Engineer: The target is a TIGR03667 family PPOX class F420-dependent oxidoreductase from Catenulisporales, and the binder is a small helical protein.

Target sequence: MSDSSHVLPDPTTDFGAATRRRLREEEIIWLVTVNSAGVPQPNPVWFLWEPDENDEWGDGSFLIFHKDNAARLRSMRERPTVALHFDGGVHDLEVMVFTGDVEFLAADHPGAGDVPDFEAKYRARAEKYFKTTVGEAMAPYSVATRIRPAKARGF

Starting binder sequence: SKKEKIRKLKKKIRELKAQLKRLFAELEENEKSGGSSAKTEKLKAQIRDLKREIKFYIVALMDAQDSR

Computed backbone of the complex, before any changes:
């Protein structure tokens, strides 16, 4: 029985395949939060897409770390529904937007440099551009969050 | 300080954007003069890498601006 509760688009379509490729390969995503005045606030962030274990459809969640003094923390605690989107992609023609609720992870969650897949994802960039390790680059980013998309849209 | 960090990041981004502009000009000149496909691909790779570096610095800048 096909379960219509899947969030990501059908993997056999061009859009579904592109969505999964960009979730794996993109290094920067835009996070849109809503502040206390009701104003959307976009911020580019590092992220790790974490597919659910043994889910062949490939649904999953975003792991994102924030500075402990980031203004968006209050926004996400009070208004946890957020949007995430990539830039335009291939020839500025790919559109991919996700919405979901922020979950704040435990205060003792491993830092970005101590999550093996996150560290591996950004190791080369931290070294080449910032001349440092992922752990050092992300040391101020002590607040771990997970965002499980409820919807995905685009083309 | 926060203000000094932002100023340094903005300066770095401006320098990288100027470098990117020069690479685009070099690519255009190479294509107009019938330059080798190997040089074209090397310039394109340099442009892609520099764009990526700029994006990473923009992330750092916006985080500094968004901190209170």
């Amino acid at each position: 029985m096909s379960d219509s509760s899947h969030v990501l688009p059908d993997p056999t379509t061009d859009f579904g395949a592109a969505t999964r490729r960009r979730l794996r390969e993109e290094e920067i995503i835009w996070l849109v939060t809503v502040n206390s005045a009701g104003v959307p606030q976009p911020n580019p962030v590092w992220f790790l897409w974490e597919p659910d274990e043994n889910d062949e459809w490939g649904d999953g969640s975003f792991l994102i770390f924030h500075k402990d003094n980031a203004a968006r923390l209050r926004s996400m605690r009070e208004r946890p529904t957020v949007a995430l989107h990539f830039d335009g992609g291939v020839h500025d023609l790919e559109v991919m937007v996700f919405t979901g609720d922020v979950e704040f992870l435990a205060a003792d969650h491993p830092g970005a440099g101590d999550v093996p897949d996150f560290e591996a994802k950004y190791r080369a960039r931290a070294e080449k551009y910032f001349k440092t390790t992922v752990g050092e680059a992300m040391a101020p980013y002590s607040v771990a969050t997970r965002i499980r998309p409820a919807k995905a849209r685009g083309f | 300080s926060k203000k000094e960090k932002i100023r340094k990041l903005k300066k770095k981004i401006r320098e990288l954007k100027a470098q990117l502009k020069r690479l685009f000009a070099e690519l255009e000149e190479n294509e107009k003069s019938g330059g080798s496909s190997a040089k074209t691909e090397k310039l394109k790779a340099q442009i892609r890498d520099l764009k990526r570096e700029i994006k990473f610095y923009i992330v750092a800048l916006m985080d500094a601006q968004d901190s209170r």

The structures and effects discussed here come from computation, with effects judged from interface scores; none is an experimental result. The first design makes two substitutions on the binder's helix 2: phenylalanine 56 to tyrosine and aspartate 66 to asparagine. How does it compare with the start?

Analyst: It scores below the starting design, which remains the current lead. Tyr56 keeps all of Phe56's packing, including on the target's Trp46, Tyr122 and Tyr129, and adds a hydrogen bond to the target's Glu27. Asn66 keeps the backbone hydrogen bond with the target's Ala71 and gains one to Asn43, but gives up Asp66's salt bridge with Arg72. That lost charge pairing may explain the drop, though the two changes aren't separated.

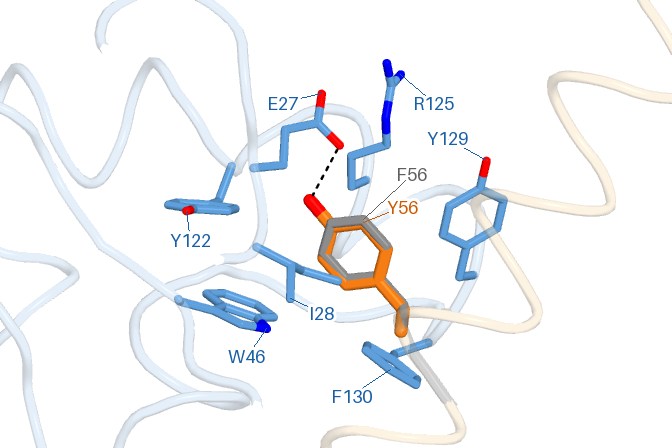
Close-up of phenylalanine 56 to tyrosine, with the old side chain gray, the new one orange and target residues including Glu27, Trp46, Tyr122 and Tyr129 blue. Only one of the repeated predictions is pictured each time, with dashes for its possible hydrogen bonds; the text goes by what most predictions agree on, which may be fewer bonds.

Engineer: The next design changes tyrosine 57 to arginine on helix 2, plus serine 67 to phenylalanine and arginine 68 to tyrosine at the C-terminal end. What happens?

Analyst: It is predicted to bind far worse, so nothing carries forward. In the current lead, Tyr57's side chain hydrogen-bonds to the backbone of the target's Tyr129 and its ring packs on Phe130. Ser67 has only slight contact with Asn69, while Arg68 pairs with Asn69 backbone to backbone. The variant has no reliable predicted placement, so its new contacts can't be read. Trading an aromatic ring for a charge beside Phe130 is a plausible cause, but three changes are mixed here.

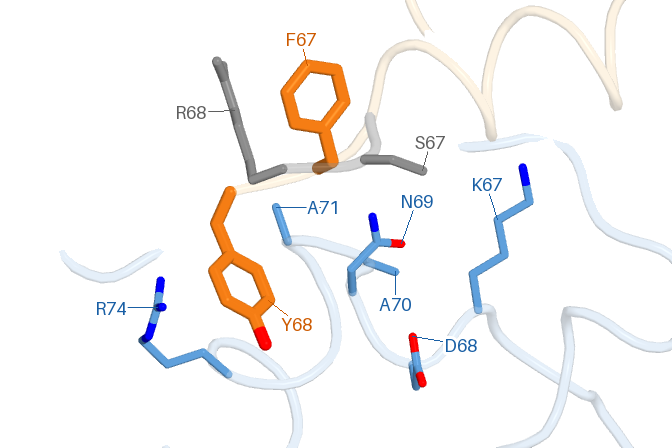
Close-up of arginine 68 to tyrosine and serine 67 to phenylalanine, with target residues including Asn69, Ala70 and Ala71.

Engineer: Now three substitutions on helix 2: aspartate 49 to glutamate, valine 59 to leucine and methionine 62 to glycine.

Analyst: The combination is predicted to be highly damaging, and the current lead stands. Asp49 forms a salt bridge with the target's Lys128 and hydrogen bonds with Tyr129; Val59 packs on Ile28 and Pro44; Met62 covers Trp30 and Pro44. The modelled complex is too uncertain to show what replaces these. Glycine has no side chain to cover Trp30, which probably hurts, but the other two changes can't be cleared.

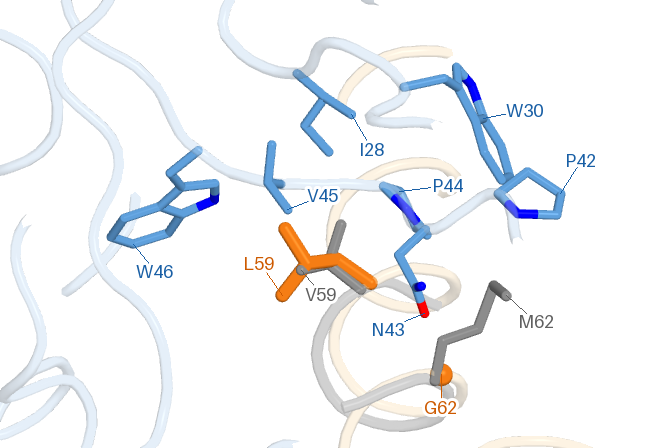
Close-up of valine 59 to leucine and methionine 62 to glycine, with target residues including Ile28, Trp30 and Pro44.

Engineer: What if aspartate 49 becomes glutamate again, this time with aspartate 66 to phenylalanine?

Analyst: This design scores below the current lead, which is kept. Glu49 retains the salt bridge with the target's Lys128 and a hydrogen bond to Tyr129, but the bond from the binder's own backbone to Tyr129 disappears. Phe66 keeps the backbone pairing with Ala71 and loses the salt bridge with Arg72. An uncharged ring can't pair with Arg72, a likely part of the loss, alongside whatever the longer acid costs.

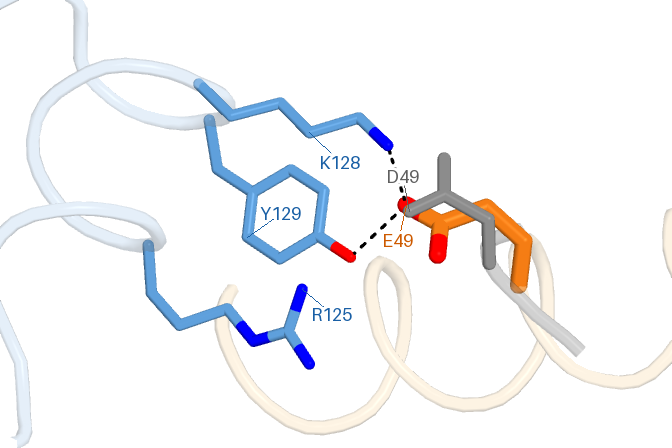
Close-up of aspartate 49 to glutamate, with the target's Arg125, Lys128 and Tyr129.

Engineer: Phenylalanine 56 to tyrosine returns, now paired with methionine 62 to phenylalanine. Does the partner matter?

Analyst: This one is predicted to strengthen binding, and both substitutions carry forward into a new current lead. As before, Tyr56 preserves the packing and adds the hydrogen bond to the target's Glu27. Phe62 still packs on Trp30 and Pro44 and now reaches Asn43 too. A flat aromatic ring probably suits the Trp30 and Pro44 surface, but the gain belongs to the pair, since neither change is tested alone.

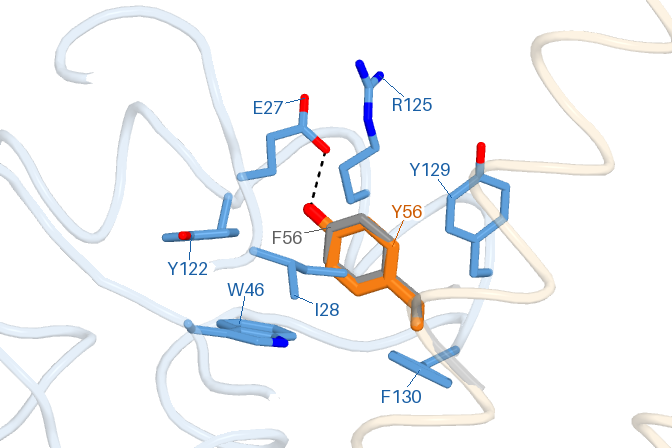
Close-up of phenylalanine 56 to tyrosine, with target residues including Glu27, Trp46, Tyr122, Arg125 and Tyr129.

Engineer: Starting from that lead, the next design turns tyrosine 56 to aspartate and arginine 68 to threonine.

Analyst: Predicted binding weakens greatly, so Tyr56 and Arg68 stay. Tyr56 touches seven target residues, from Glu27 to Phe130. Arg68 holds its backbone bond with Asn69 and also packs on Ala71. No trustworthy arrangement emerges for the variant. The likeliest reason is that aspartate, small and negative, can't fill an aromatic site and sits near the target's Glu27, though threonine 68 may contribute.

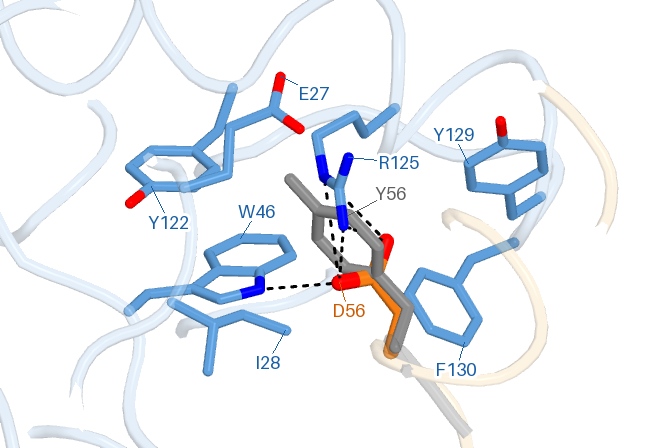
Close-up of tyrosine 56 to aspartate, with target residues including Glu27, Trp46, Tyr122, Arg125 and Tyr129.

Engineer: Consider glutamate 53 to isoleucine on helix 2, with serine 67 to threonine in the end loop.

Analyst: The pair scores far below the current lead and is dropped. Oddly, the direct contacts look sound: Ile53 packs on the target's Tyr129 as Glu53 does, and Thr67 packs on Asn69 more fully than serine. The losses are nearby. Asp49's backbone hydrogen bond to Tyr129, Tyr57's bond to that residue's backbone and Tyr56's packing on Tyr122 all vanish. This suggests a shifted helix, but not which substitution shifts it.

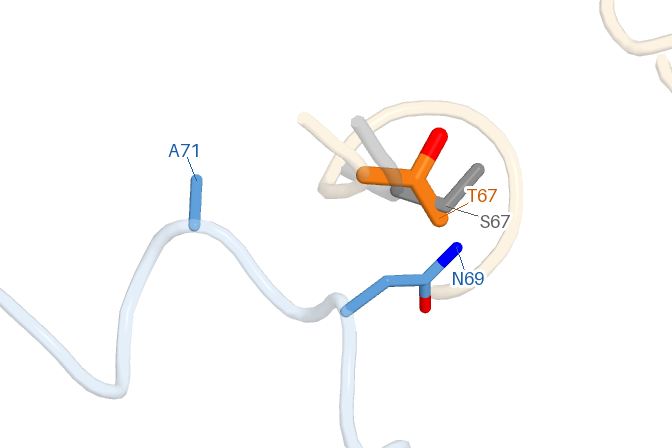
Close-up of serine 67 to threonine, with the target's Asn69 and Ala71.

Engineer: Next come arginine 52 to tyrosine and valine 59 to alanine, both on helix 2.

Analyst: Together they are predicted to bind worse, and the lead is unchanged. Arg52 lies close to the target's Arg125, a like-charge clash, while packing on it and Tyr129. Tyr52 removes the clash and adds packing on Glu27, and Asp49 gains a salt bridge with Arg125. Ala59, however, keeps Pro44 and loses Ile28. The smaller side chain's lost contact may outweigh the gains at 52, though the pair leaves that open.

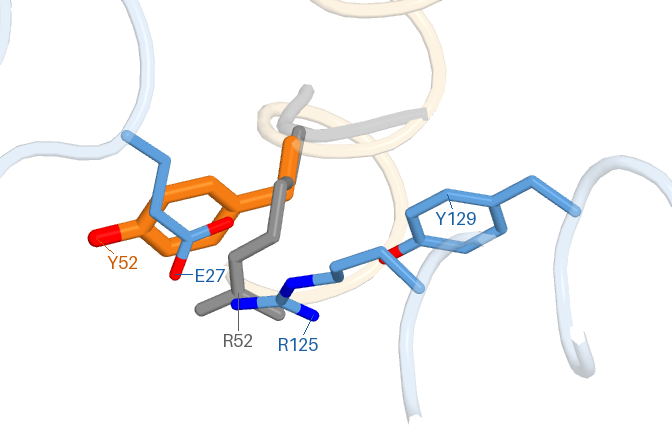
Close-up of arginine 52 to tyrosine, with the target's Glu27, Arg125 and Tyr129.

Engineer: How about aspartate 49 to serine, isoleucine 58 to leucine and aspartate 66 to proline?

Analyst: That trio is predicted to be severely damaging; none is kept. Ser49 only grazes the target's Lys128 and Tyr129, where Asp49 had a salt bridge and hydrogen bonds. Leu58 touches Pro44 as lightly as Ile58 did. Pro66 loses the backbone bond with Ala71 and the salt bridge with Arg72, and Phe62 no longer packs on Trp30. Losing two acids that face basic residues is a reasonable explanation, with their shares unknown.

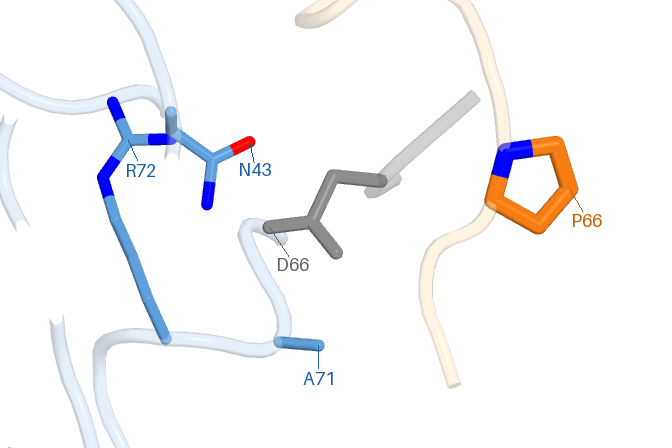
Close-up of aspartate 66 to proline, with the target's Asn43, Ala71 and Arg72.

Engineer: And lysine 55 to threonine with phenylalanine 62 to glutamate?

Analyst: Far worse, by prediction, so Lys55 and Phe62 remain. Lys55 makes a salt bridge with the target's Asp87, and Phe62 packs on Trp30, Asn43 and Pro44. The model can't place this variant dependably. Glutamate puts a charge where an aromatic ring met a largely nonpolar surface, and that probably costs a good deal; threonine also can't replace lysine's charge.

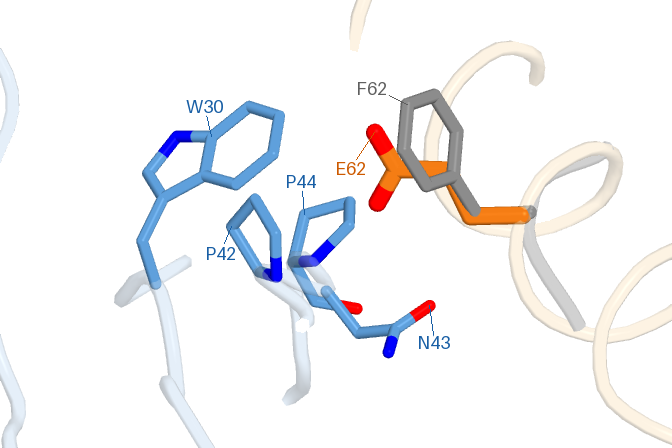
Close-up of phenylalanine 62 to glutamate, the variant laid onto the earlier design's pose, with the target's Trp30, Pro42, Asn43 and Pro44.

Engineer: The following design tries arginine 52 to methionine and tyrosine 56 to tryptophan.

Analyst: It scores below the current lead, which holds. Met52 gains packing on the target's Glu27 but loses Tyr129. Trp56 keeps the hydrogen bond to Glu27 and picks up Ala126, yet no longer packs on Ile28. Asp49 gains a salt bridge with Arg125, while Tyr57 loses its bond to Tyr129's backbone. Tryptophan's extra size may disturb the fit, but methionine is equally under suspicion.

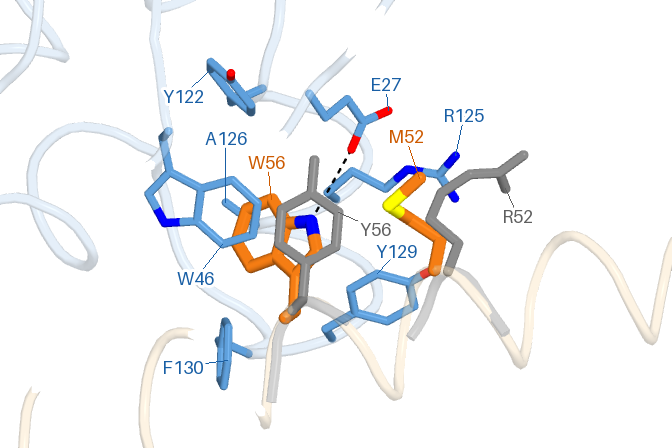
Close-up of tyrosine 56 to tryptophan and arginine 52 to methionine, with target residues including Glu27, Arg125, Ala126 and Tyr129.

Engineer: What about aspartate 49 to tyrosine and glutamate 53 to arginine?

Analyst: Binding is predicted to weaken sharply, and both acids stay in the lead. Asp49 pairs with the target's Lys128 and bonds with Tyr129; Glu53 packs on Tyr129. The variant's pose is too unsure to compare contacts. Tyrosine lacks the negative charge that answers Lys128, a probable factor, though arginine 53 arrives at the same time.

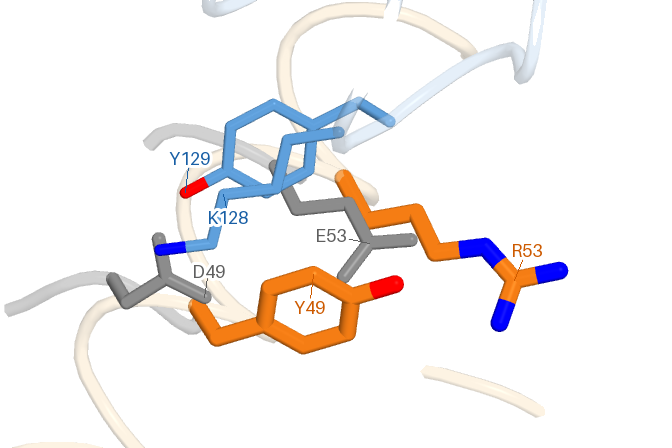
Close-up of aspartate 49 to tyrosine and glutamate 53 to arginine, with the target's Lys128 and Tyr129.

Engineer: Then glutamate 53 to proline, together with tyrosine 56 to lysine.

Analyst: This too is predicted to be very damaging, and the lead is retained. Glu53's packing on the target's Tyr129 and Tyr56's broad contacts have no readable replacement, because the predicted complex is unreliable. Lysine offers no aromatic ring and brings a positive charge near Arg125, which likely matters; proline within a helix is a second suspect.

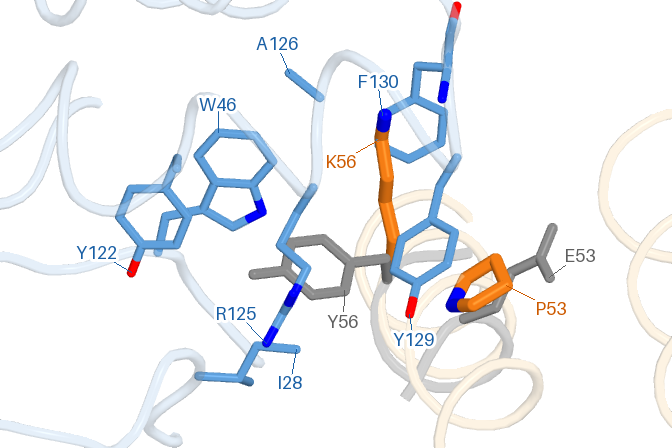
Close-up of tyrosine 56 to lysine and glutamate 53 to proline, the variant laid onto the earlier design's pose, with target residues including Trp46, Tyr122, Arg125 and Tyr129.

Engineer: Three helix 2 substitutions now: arginine 52 to leucine, isoleucine 58 to glutamine and alanine 60 to proline.

Analyst: The set is predicted to be advantageous, and all three carry forward as the new current lead. Leu52 packs on the target's Glu27, Arg125 and Tyr129 without Arg52's like charge. Gln58 brushes Pro44 as Ile58 did, and Pro60 just reaches Tyr141. Elsewhere, Asp66 swaps its salt bridge with Arg72 for a hydrogen bond to Asn43, and Val59 loses Ile28. Relief of the charge clash may help, but tyrosine and methionine also gave that relief in lower-scoring designs, so it isn't the whole answer.

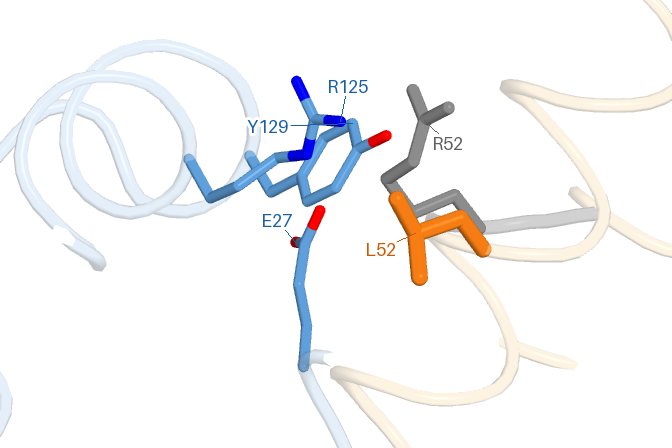
Close-up of arginine 52 to leucine, with the target's Glu27, Arg125 and Tyr129.

Engineer: On this new lead, the design changes aspartate 49 to lysine, tyrosine 56 to glutamine and tyrosine 57 to tryptophan.

Analyst: It scores far below the lead, and all three residues revert. They are the ones that bond with the target's Lys128 and Tyr129, bond to Glu27, and hold Phe130. No confident arrangement is predicted for the variant. Lysine 49 would set positive against positive at Lys128, a likely contributor among three.

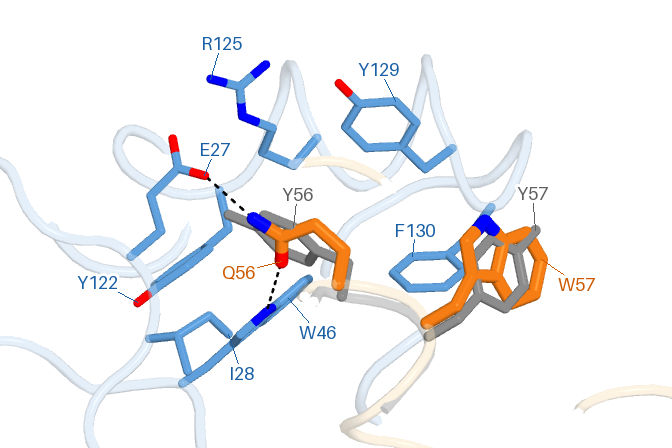
Close-up of tyrosine 56 to glutamine and tyrosine 57 to tryptophan, with target residues including Glu27, Tyr122, Arg125, Tyr129 and Phe130.

Engineer: Does leucine 52 to tyrosine with glutamate 53 to tryptophan fare any differently?

Analyst: The pair is predicted to bind far worse and isn't adopted. Tyr52 packs on the same target residues as Leu52, namely Glu27, Arg125 and Tyr129, and Trp53 still packs on Tyr129. The contacts therefore don't explain the fall. Crowding from two large rings side by side is possible, but nothing here shows it.

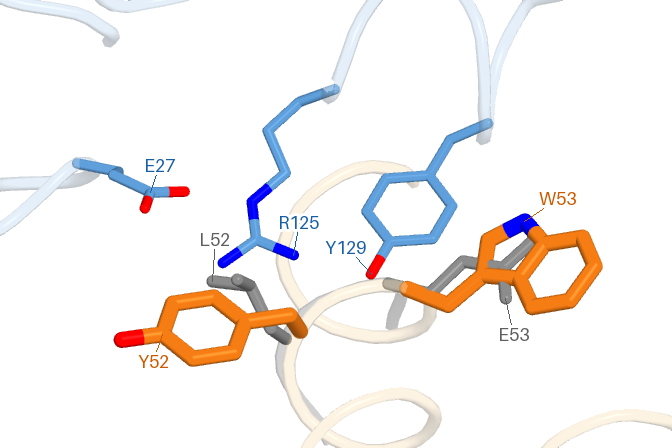
Close-up of leucine 52 to tyrosine and glutamate 53 to tryptophan, with the target's Glu27, Arg125 and Tyr129.

Engineer: And aspartate 49 to asparagine, glutamate 53 to arginine and glutamine 58 to valine?

Analyst: Again the prediction is much weaker binding, so the lead stands. Asn49 merely grazes the target's Tyr129 and loses the salt bridge with Lys128. Arg53 still packs on Tyr129, Val58 packs on Pro44 better than glutamine does, and Leu52 loses Arg125. Asparagine is close to aspartate in size but uncharged, so the missing charge is a fair suspect, with arginine 53 unresolved.

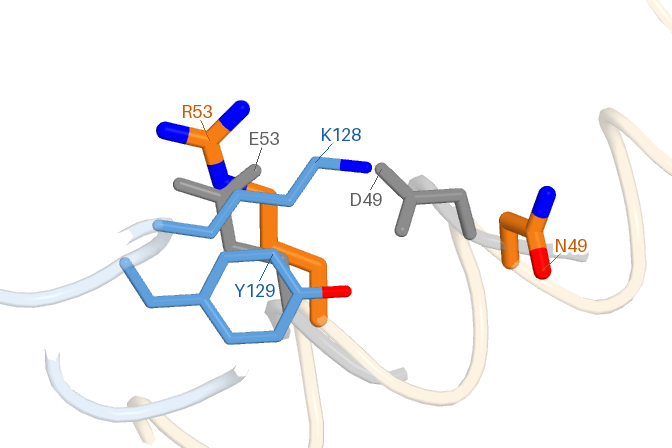
Close-up of aspartate 49 to asparagine and glutamate 53 to arginine, with the target's Lys128 and Tyr129.

Engineer: Which design finishes best, and what does this target want from a binder?

Analyst: The best is the current lead, carrying leucine 52, tyrosine 56, glutamine 58, proline 60 and phenylalanine 62. It is predicted to bind far better than the start.

Final binder sequence: SKKEKIRKLKKKIRELKAQLKRLFAELEENEKSGGSSAKTEKLKAQIRDLKLEIKYYQVPLFDAQDSR

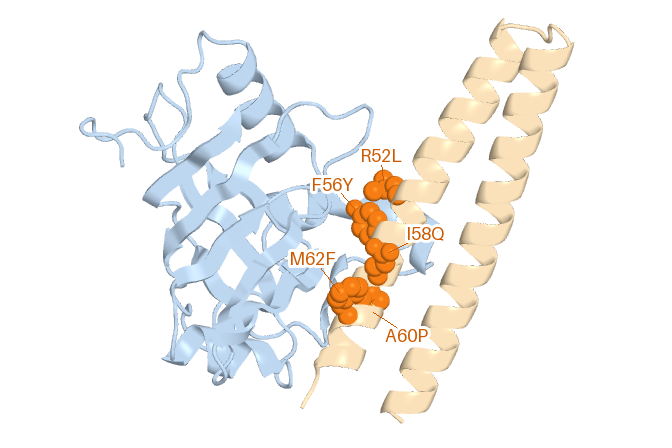
The whole final complex, with the target pale blue, the binder pale orange and the side chains that differ from the start shown as orange spheres.

Engineer: Which positions carry the interface, and what should each hold?

Analyst: Helix 2 carries nearly all of it. At 49, the predictions favor aspartate, facing the target's Lys128 and Tyr129; every replacement, even glutamate, appears in a lower-scoring design. At 56 they favor an aromatic that fits among Trp46, Tyr122 and Tyr129, with tyrosine also reaching Glu27; aspartate, lysine and glutamine all sit in designs that fall far, and tryptophan in one that falls less. Tyr57 is best left to Tyr129 and Phe130.

At 62, phenylalanine suits Trp30 and Pro44, while glycine and glutamate are best avoided. At 52, leucine is favored over arginine, tyrosine or methionine, though only within combinations. Glu53 looks worth keeping, since all its replacements accompany large losses, but the contacts don't say why. Val59 is safer than alanine or leucine, and Asp66 safer than asparagine, phenylalanine or proline.

Lys55 opposite Asp87 has one combined test behind it, and Asp63, which meets Arg72 and Tyr141, has none. Positions 58 and 60 touch little, so their part in the gain is unclear. Overall, the predictions favor acids facing the target's basic residues and snug aromatics on its nonpolar patches, and they count against charges buried in those patches or positive charge set against Lys128 and Arg125. Because nearly every lesson comes from combined substitutions, single changes would be the way to test them.